Sequence changes in a nanobody modelled against a DUF1090 family protein

The target is a DUF1090 family protein from Pseudomonadaceae.

Target sequence: MKKYALLLAMMFSVPAFADSALCDGNLQQINDFLKTASKNATGVKVNAVHEYVAKAEAAKKAGNYEECVNQSSQALRVIKKPANR

Starting nanobody, numbered sequentially along its chain: EVQLVESGGGVVQPGRSLRLSCAASGFNKNVISDHWVRQAPGKGLEWIGNIDDKGKIHYNPSLKSLVTISRDDSTNTLYLQMNSLRAEDTAIYYCARVDDDDDDDDDTFAISWGKGTLVTVSS

Predicted starting complex, target first:
């Protein structure tokens, strides 16, 4: 039996666990950015990143790892996307 | 659609090294990050590290001395080098990709997972 139900239950019975690992990874990546940006980037971009991080960390504390991944990914979008195009 | 396929798993003795590969195929709009994650028997998923779209690598601090992540952009392949393997490193290892699948500032992100590759560290 390819055991889709069993394998899906194991893999997808931990979708919150899967998102928790990505939540942790996104937050680590953002923290690395903030360490290098803290002296030279104090504008709107850094403030937006901090707000998304606060929401991601609140979601993580509430066990809402899907929301954590969403909020932390939005922070990474801000970090990745330059102000121009 | 993005597809991720891990390879390189197997049975290895403690103290040995192993390199895992994750081949990505398909089209993405905007890759945010590529991750390595593992799940030991009876445990939750543990984040190992990632590499962002600019090639910068971030590690779980507890694993940083044991692993090295790299990516070959010409082959769209992610690598995980593991050294000094221990029995506790026995796990299914997955790669995952987070990408932004919307050009607008919509809150939509895509997450793709590989099927996993089993590493068994046993004497």
């Amino acid at each position: 039996m390819k055991k889709y139900a069993l394998l899906l239950a194991m893999m997808f019975s931990v979708p919150a666990f899967a998102d928790s690992a990505l939540c942790d990874g996104n937050l680590q990546q953002i923290n690395d950015f903030l360490k290098t940006a803290s002296k030279n980037a104090t504008g709107v971009k850094v403030n937006a990143v901090h707000e998304y991080v606060a929401k991601a960390e609140a979601a993580k504390k509430a066990g809402n790892y899907e929301e954590c991944v969403n909020q932390s990914s939005q922070a990474l979008r801000v970090i990745k996307k330059p102000a121009n195009r | 659609e993005v597809q991720l396929v891990e390879s390189g798993g197997g049975v290895v003795q403690p103290g040995r090294s192993l390199r895992l590969s994750c081949a990505a195929s398909g089209f993405n709009k905007n890759v945010i990050s590529d991750h390595w994650v593992r799940q030991a028997p009876g445990k939750g998923l543990e984040w190992i590290g990632n590499i962002d779209d600019k090639g910068k690598i971030h590690y779980n601090p507890s694993l940083k001395s044991l692993v090295t992540i790299s990516r070959d952009d010409s082959t769209n392949t992610l690598y995980l080098q593991m050294n000094s393997l221990r029995a506790e490193d026995t796990a299914i290892y997955y790669c995952a990709r987070v990408d932004d699948d919307d050009d607008d500032d919509d809150d939509t992100f895509a997450i793709s997972w590989g099927k996993g590759t089993l590493v068994t560290v046993s004497s």

All structures and outcomes described here are computed predictions, not measurements.

Trial 1 makes the change D106T in the binder's CDR3, and the predicted effect is neutral. Asp106 forms a backbone hydrogen bond with target Arg77, and Thr106 keeps it. The acidic side chain therefore seems dispensable. The starting sequence remains the working design, which is replaced only by a variant that outranks it.

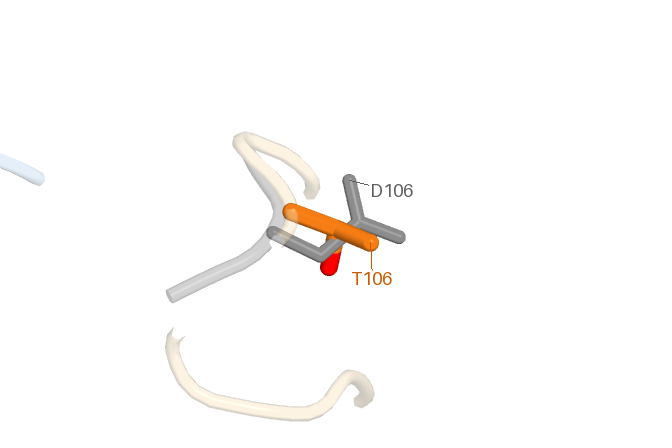
D106T is shown with the old side chain in gray and the new in orange; target residues, blue in close-ups, are too distant to appear here. Each close-up shows one of several predicted models, with close polar atoms joined by dashes; the description keeps to bonds found in a majority of the models.

Trial 2, I111S in CDR3, is predicted to weaken binding greatly. Binder Ile111 rests against Leu22 on a target helix, whereas the serine variant cannot be placed reliably on the target. A small hydroxyl side chain offers little nonpolar surface, and in this sequence nothing appears to compensate for the loss. Ile111 stays.

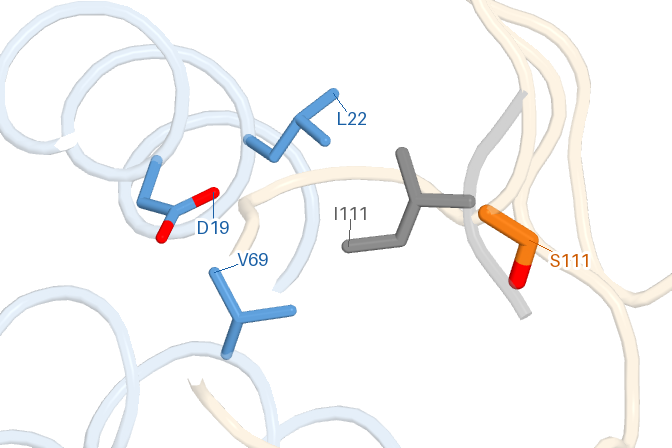
I111S is overlaid on the earlier pose, beside target Asp19, Leu22 and Val69.

Trial 3 introduces F109Q in CDR3, which is expected to hurt binding. The ring of binder Phe109 lies across the helical target residues Ser73, Gln74 and Arg77. With glutamine the binding arrangement becomes uncertain, perhaps because a flexible amide cannot supply the same broad, flat surface. The change is dropped.

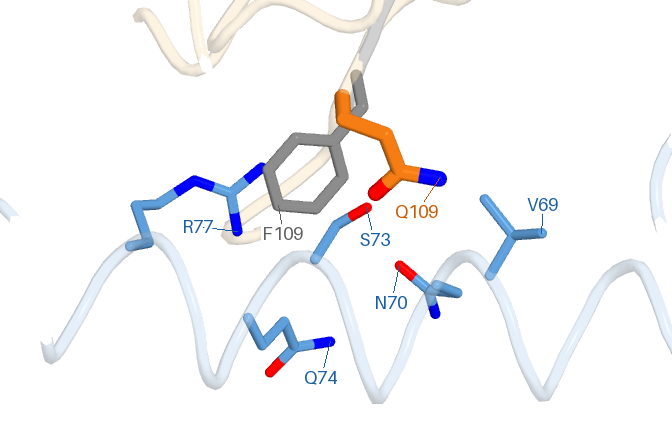
F109Q is shown with target Val69, Asn70, Ser73, Gln74 and Arg77.

In trial 4, D106S leaves predicted binding about the same and is not adopted. The backbone hydrogen bond to target Arg77 gives way to a glancing contact with target Gln74, suggesting that this bond contributes little.

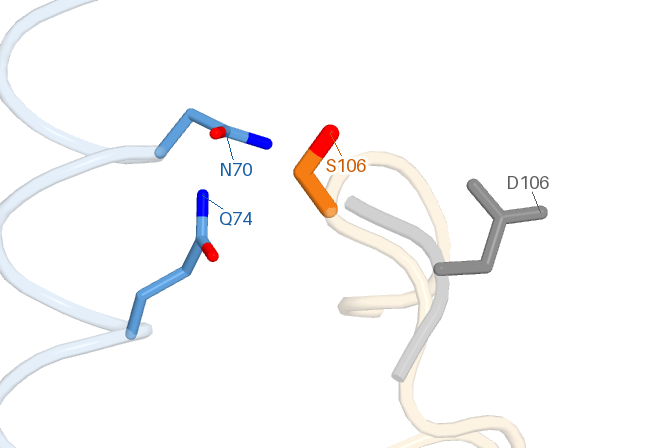
D106S appears near target Asn70 and Gln74, with the old binder overlaid on the new pose.

Trial 5 combines I32L in CDR1, H58N in CDR2 and I111S, and is far inferior by the score. In the working design, binder Ile32 contacts target Leu76, His58 lies against target Gln29 and Asp32, and Ile111 meets target Leu22. The variant yields no dependable complex and is discarded. Since I111S alone has a similar effect, the result says little about the other two changes.

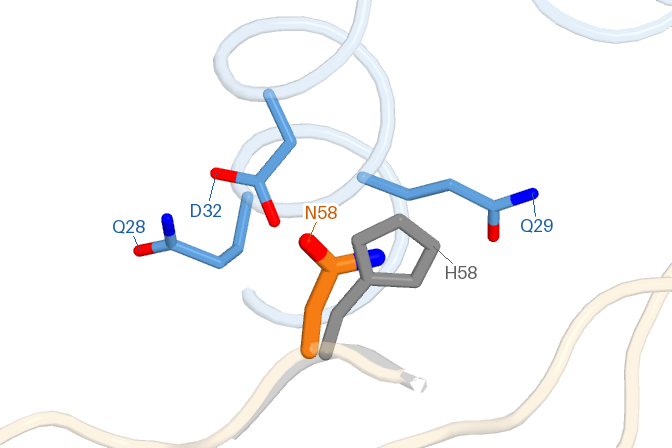
H58N is overlaid on the earlier pose, beside target Gln28, Gln29 and Asp32.

Trial 6, D100E in CDR3, is predicted to impair binding. Binder Asp100 forms a salt bridge with target Arg77. Glutamate, longer by one methylene, preserves the bridge and also leans against the arginine, so the contacts do not explain the decline. Asp100 is retained.

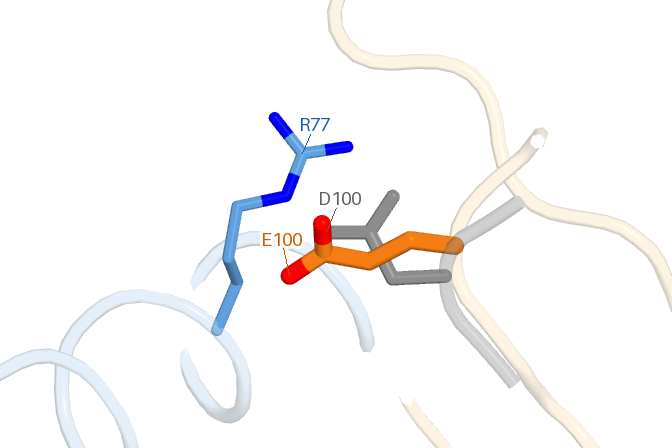
D100E is shown with target Arg77.

Trial 7 tests D107I in CDR3, with essentially no predicted effect. Binder Asp107 has a backbone hydrogen bond with target Asn70 and a hydrogen bond to target Gln74, while isoleucine instead settles against target Gln74 and Arg77. Elsewhere, binder Tyr94 gains contact with target Val14, and binder Phe109 loses contact with target Arg77. These gains and losses may offset each other. The working design is unchanged.

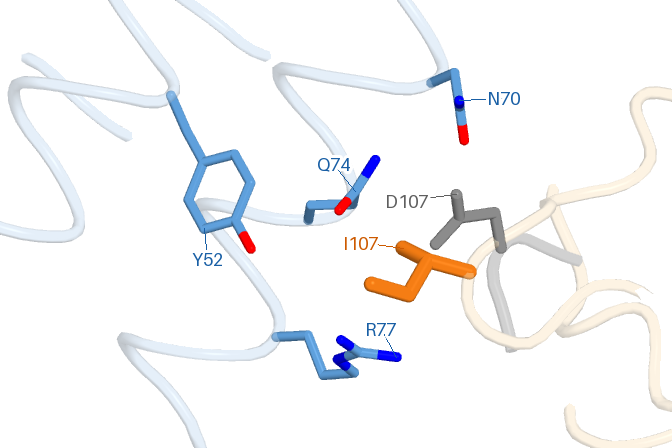
D107I is shown with target Tyr52, Asn70, Gln74 and Arg77.

Trial 8, V98I in CDR3, is predicted to strengthen binding. Binder Val98 only grazes target Leu22 and Ser73, whereas Ile98 makes firm contact with Leu22. Isoleucine keeps the branched, nonpolar character of valine and adds one carbon, which probably fills a gap beside the leucine. This variant becomes the working design.

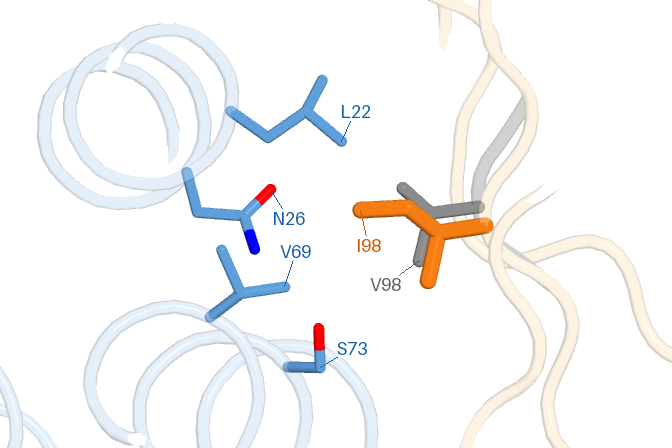
V98I is shown with target Leu22, Asn26, Val69 and Ser73.

Trial 9 applies I111S with Ile98 in place, and the predicted effect is strongly negative. Removing the isoleucine that meets target Leu22 from position 111 again leaves the binder without a trustworthy placement. The added contact from binder Ile98 is apparently not enough to make up for it, and the change is rejected.

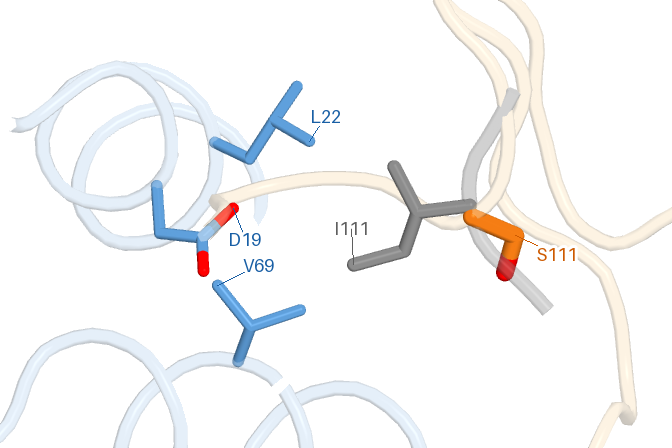
I111S is overlaid on the earlier pose, with target Asp19, Leu22 and Val69 drawn.

Trial 10 makes the change F109Y, which is inferior by the score. In the working design, binder Phe109 spans target Asn70, Ser73, Gln74 and Arg77. Tyrosine keeps only the Ser73 contact, and the backbone hydrogen bond between binder Val31 and target Lys80 also disappears. The added hydroxyl may be hard to accommodate in this particular arrangement. Phe109 stays.

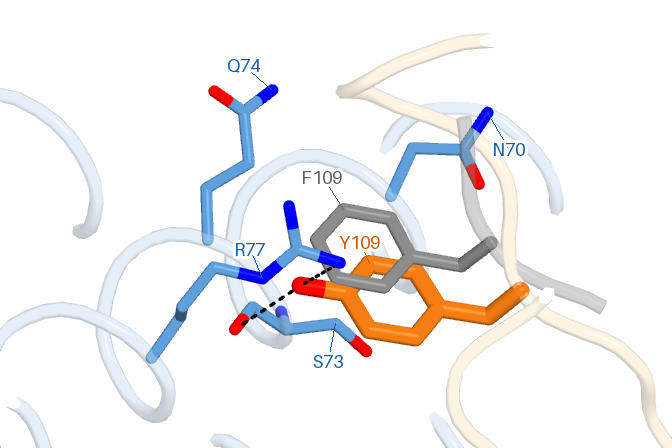
F109Y is shown with target Asn70, Ser73, Gln74 and Arg77.

Trial 11 joins the CDR2 changes N50S and H58L with F109Y, and is predicted to impair binding severely. Beforehand, binder Asn50 hydrogen-bonds to target Gln29, His58 contacts target Gln29 and Asp32, and Phe109 covers the target helix around Ser73. No reliable arrangement emerges for the variant, which is discarded. A shortened side chain and a nonpolar one may both suit the polar Gln29 poorly and add to the cost of F109Y, but neither is tested alone.

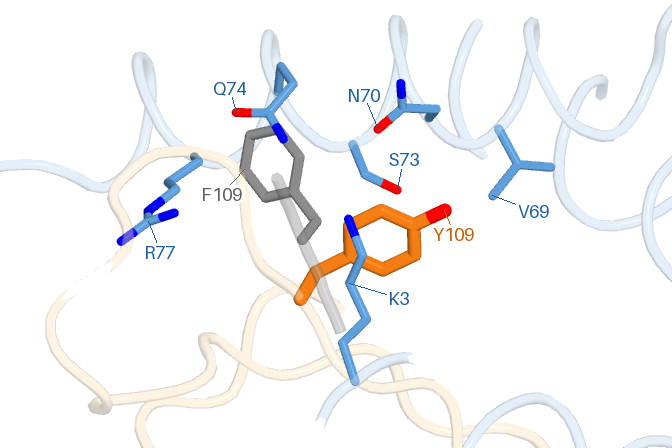
F109Y is shown with target residues including Asn70, Ser73, Gln74 and Arg77.

Trial 12 combines H58N with the CDR3 changes A110K and I111S, and is predicted to improve binding. Binder Asn58 keeps the contact that histidine made with target Gln29 and adds a hydrogen bond to it, while giving up target Asp32. Position 111 exchanges nonpolar contact with target Leu22 for a serine hydrogen bond to target Asp19. Neither alanine nor lysine at position 110 touches the target consistently. Elsewhere, binder Asp52 gains a salt bridge with target Lys80, Ile98 reaches target Val69, and Asp107 gains a backbone hydrogen bond with target Gln74. In CDR1, Val31 and Ile32 lose their respective contacts with target Lys80 and Leu76.

These scattered differences suggest that the binder settles into a shifted position in which serine has a polar partner. No single change can take the credit: I111S is unfavorable alone, A110K is never isolated, and the earlier pairing of H58N with I111S included I32L and lacked V98I. All three changes enter the working design.

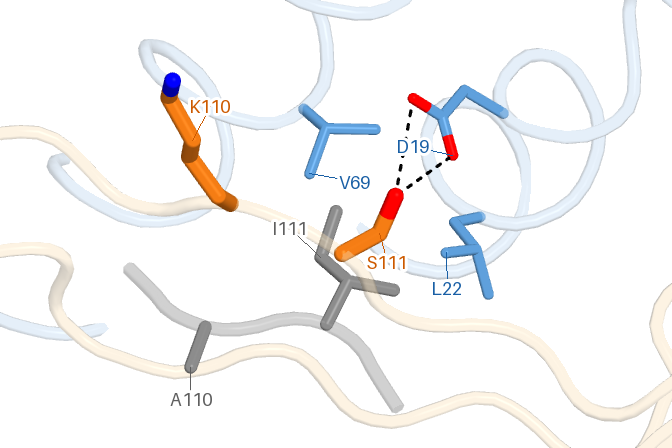
I111S and A110K are shown with target Asp19, Leu22 and Val69.

Trial 13 introduces A96K, D107E and S111A, all in CDR3, which together are expected to hurt binding greatly. In the working design, binder Ala96 sits against target Leu22, Asp107 has a backbone hydrogen bond with target Gln74 and a salt bridge with target Arg77, and Ser111 bonds to target Asp19. The variant's position on the target is unresolved. A long, charged lysine may fit poorly beside the leucine, and alanine lacks the bonding hydroxyl, but the individual effects cannot be separated. None of the changes is kept.

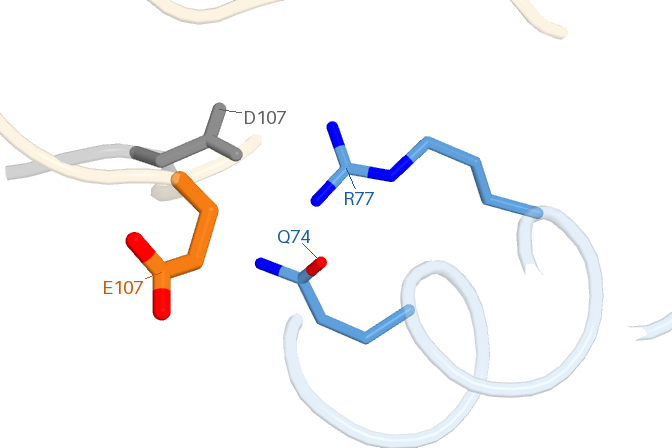
D107E is overlaid on the earlier pose, beside target Gln74 and Arg77.

Trial 14, comprising I98V, D107N and S111V, is predicted to weaken binding. Where binder Ile98 meets target Leu22 and Val69, valine only brushes Leu22 and Ser73. Neutral Asn107 keeps the backbone bond with target Gln74 but loses the salt bridge, and Val111 trades the hydrogen bond to target Asp19 for contact with Leu22. Given trial 8, the return to Val98 plausibly contributes, although the other changes may matter too. The working design stands.

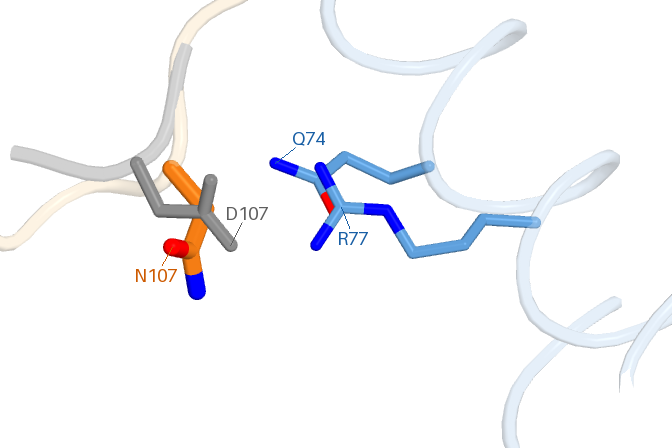
D107N is shown with target Gln74 and Arg77.

Trial 15 applies F109Y to the current working design, and the predicted effect is neutral. Both aromatic residues make a backbone hydrogen bond with target Asn70 and lie along target Ser73, Gln74 and Arg77. The contrast with trial 10 suggests that the rearranged interface has room for the hydroxyl but gains nothing from it. Phe109 is retained.

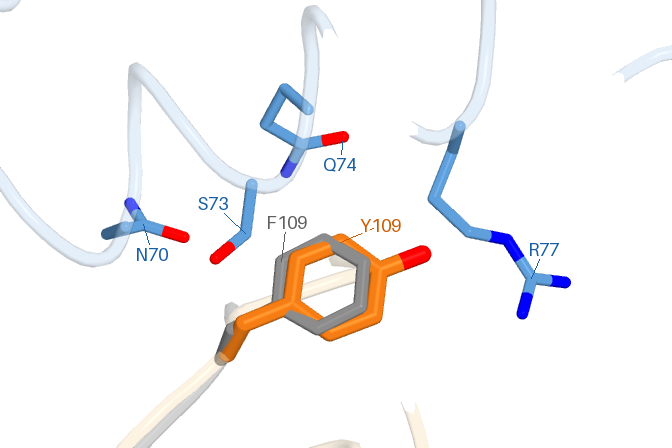
F109Y appears beside target Asn70, Ser73, Gln74 and Arg77.

Trial 16 combines D107Y, F109M and S111K, and the predicted effect is strongly negative. Binder Tyr107 loses the bonds that aspartate made with target Gln74 and Arg77, and merely skims Asn70 and Gln74. Met109 keeps the same partners as phenylalanine. Lys111 contacts target Asp19 and Val69 and forms salt bridges with target Asp19 and Glu66. However, binder Asp52 loses its salt bridge with target Lys80, and Ile98 separates from target Val69. The new charge pairs apparently fail to offset the losses across the interface, and the variant is discarded.

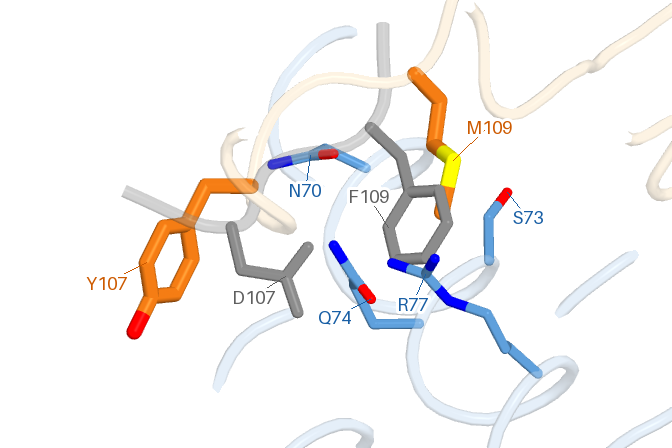
F109M and D107Y are shown with target Asn70, Ser73, Gln74 and Arg77.

Trial 17 brings together D106P, D107L and F109Y, and is about level with the working design by the score. Binder position 106 has no persistent target contact as either aspartate or proline. Leu107 keeps the backbone bond with target Gln74 and rests against Arg77 in place of the salt bridge, while Tyr109 preserves the contacts of phenylalanine. As in trial 7, an aliphatic side chain at position 107 seems an adequate substitute for aspartate. The changes are not adopted.

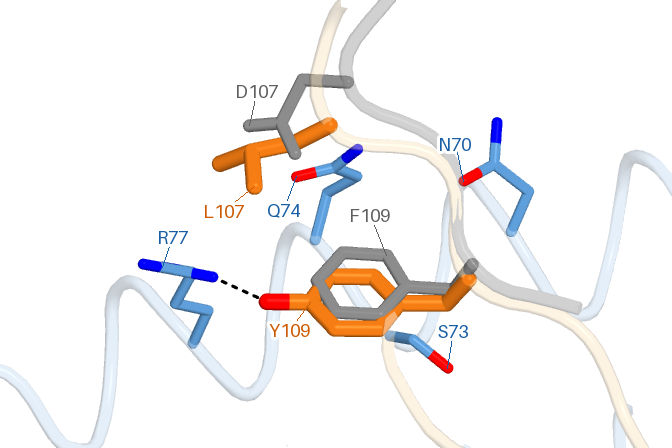
F109Y and D107L are shown with target Asn70, Ser73, Gln74 and Arg77.

The best design overall is that of trial 12, which carries H58N, V98I, A110K and I111S. It is far superior to the starting nanobody by the score, and its interface is predicted with moderate confidence.

Final sequence: EVQLVESGGGVVQPGRSLRLSCAASGFNKNVISDHWVRQAPGKGLEWIGNIDDKGKINYNPSLKSLVTISRDDSTNTLYLQMNSLRAEDTAIYYCARIDDDDDDDDDTFKSSWGKGTLVTVSS

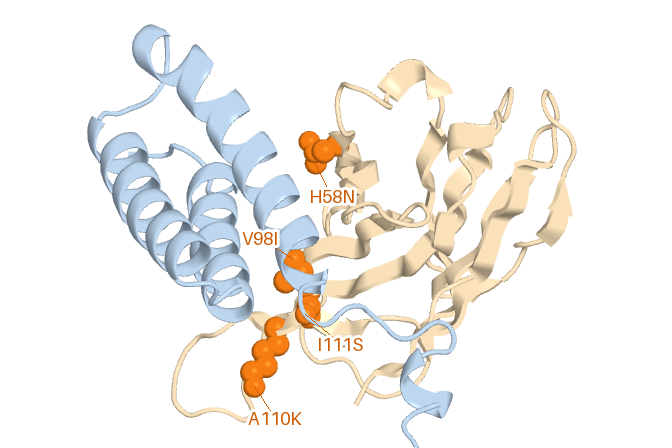
The final complex is shown with the target in pale blue, the binder in pale orange and the side chains that differ from the start as orange spheres.

The predictions favor a binder that surrounds target Leu22 with close, largely nonpolar contacts. Isoleucine rather than valine at binder position 98 is the only change predicted to help on its own, and binder His35, Ala96 and Trp113 also meet this leucine. The binder's framework residues Val37, Leu45, Trp47 and Tyr94 cover the neighboring target surface, including Val14, Phe17, Ala18 and Ala21, although no trial varies them. Along target Ser73, Gln74 and Arg77, the predictions favor an aromatic ring at binder position 109, with phenylalanine the most dependable and tyrosine tolerated only in the final arrangement.

Around this center, the favored design uses polar pairs: binder Asn58 with target Gln29, binder Ser111 with target Asp19, and binder Asp52 and Asp53 with target Lys80. Ser111 is favorable only alongside Asn58, Ile98 and Lys110, and isoleucine is much preferred there in the earlier designs. Position 106 is permissive, and position 107 accepts aspartate or a branched aliphatic residue that rests on target Arg77. The predictions argue against I111S alone, F109Q and D100E. On the weaker evidence of combined changes, they also disfavor lysine at position 96 or 111, tyrosine at position 107, and the pairing of Ser50 with Leu58.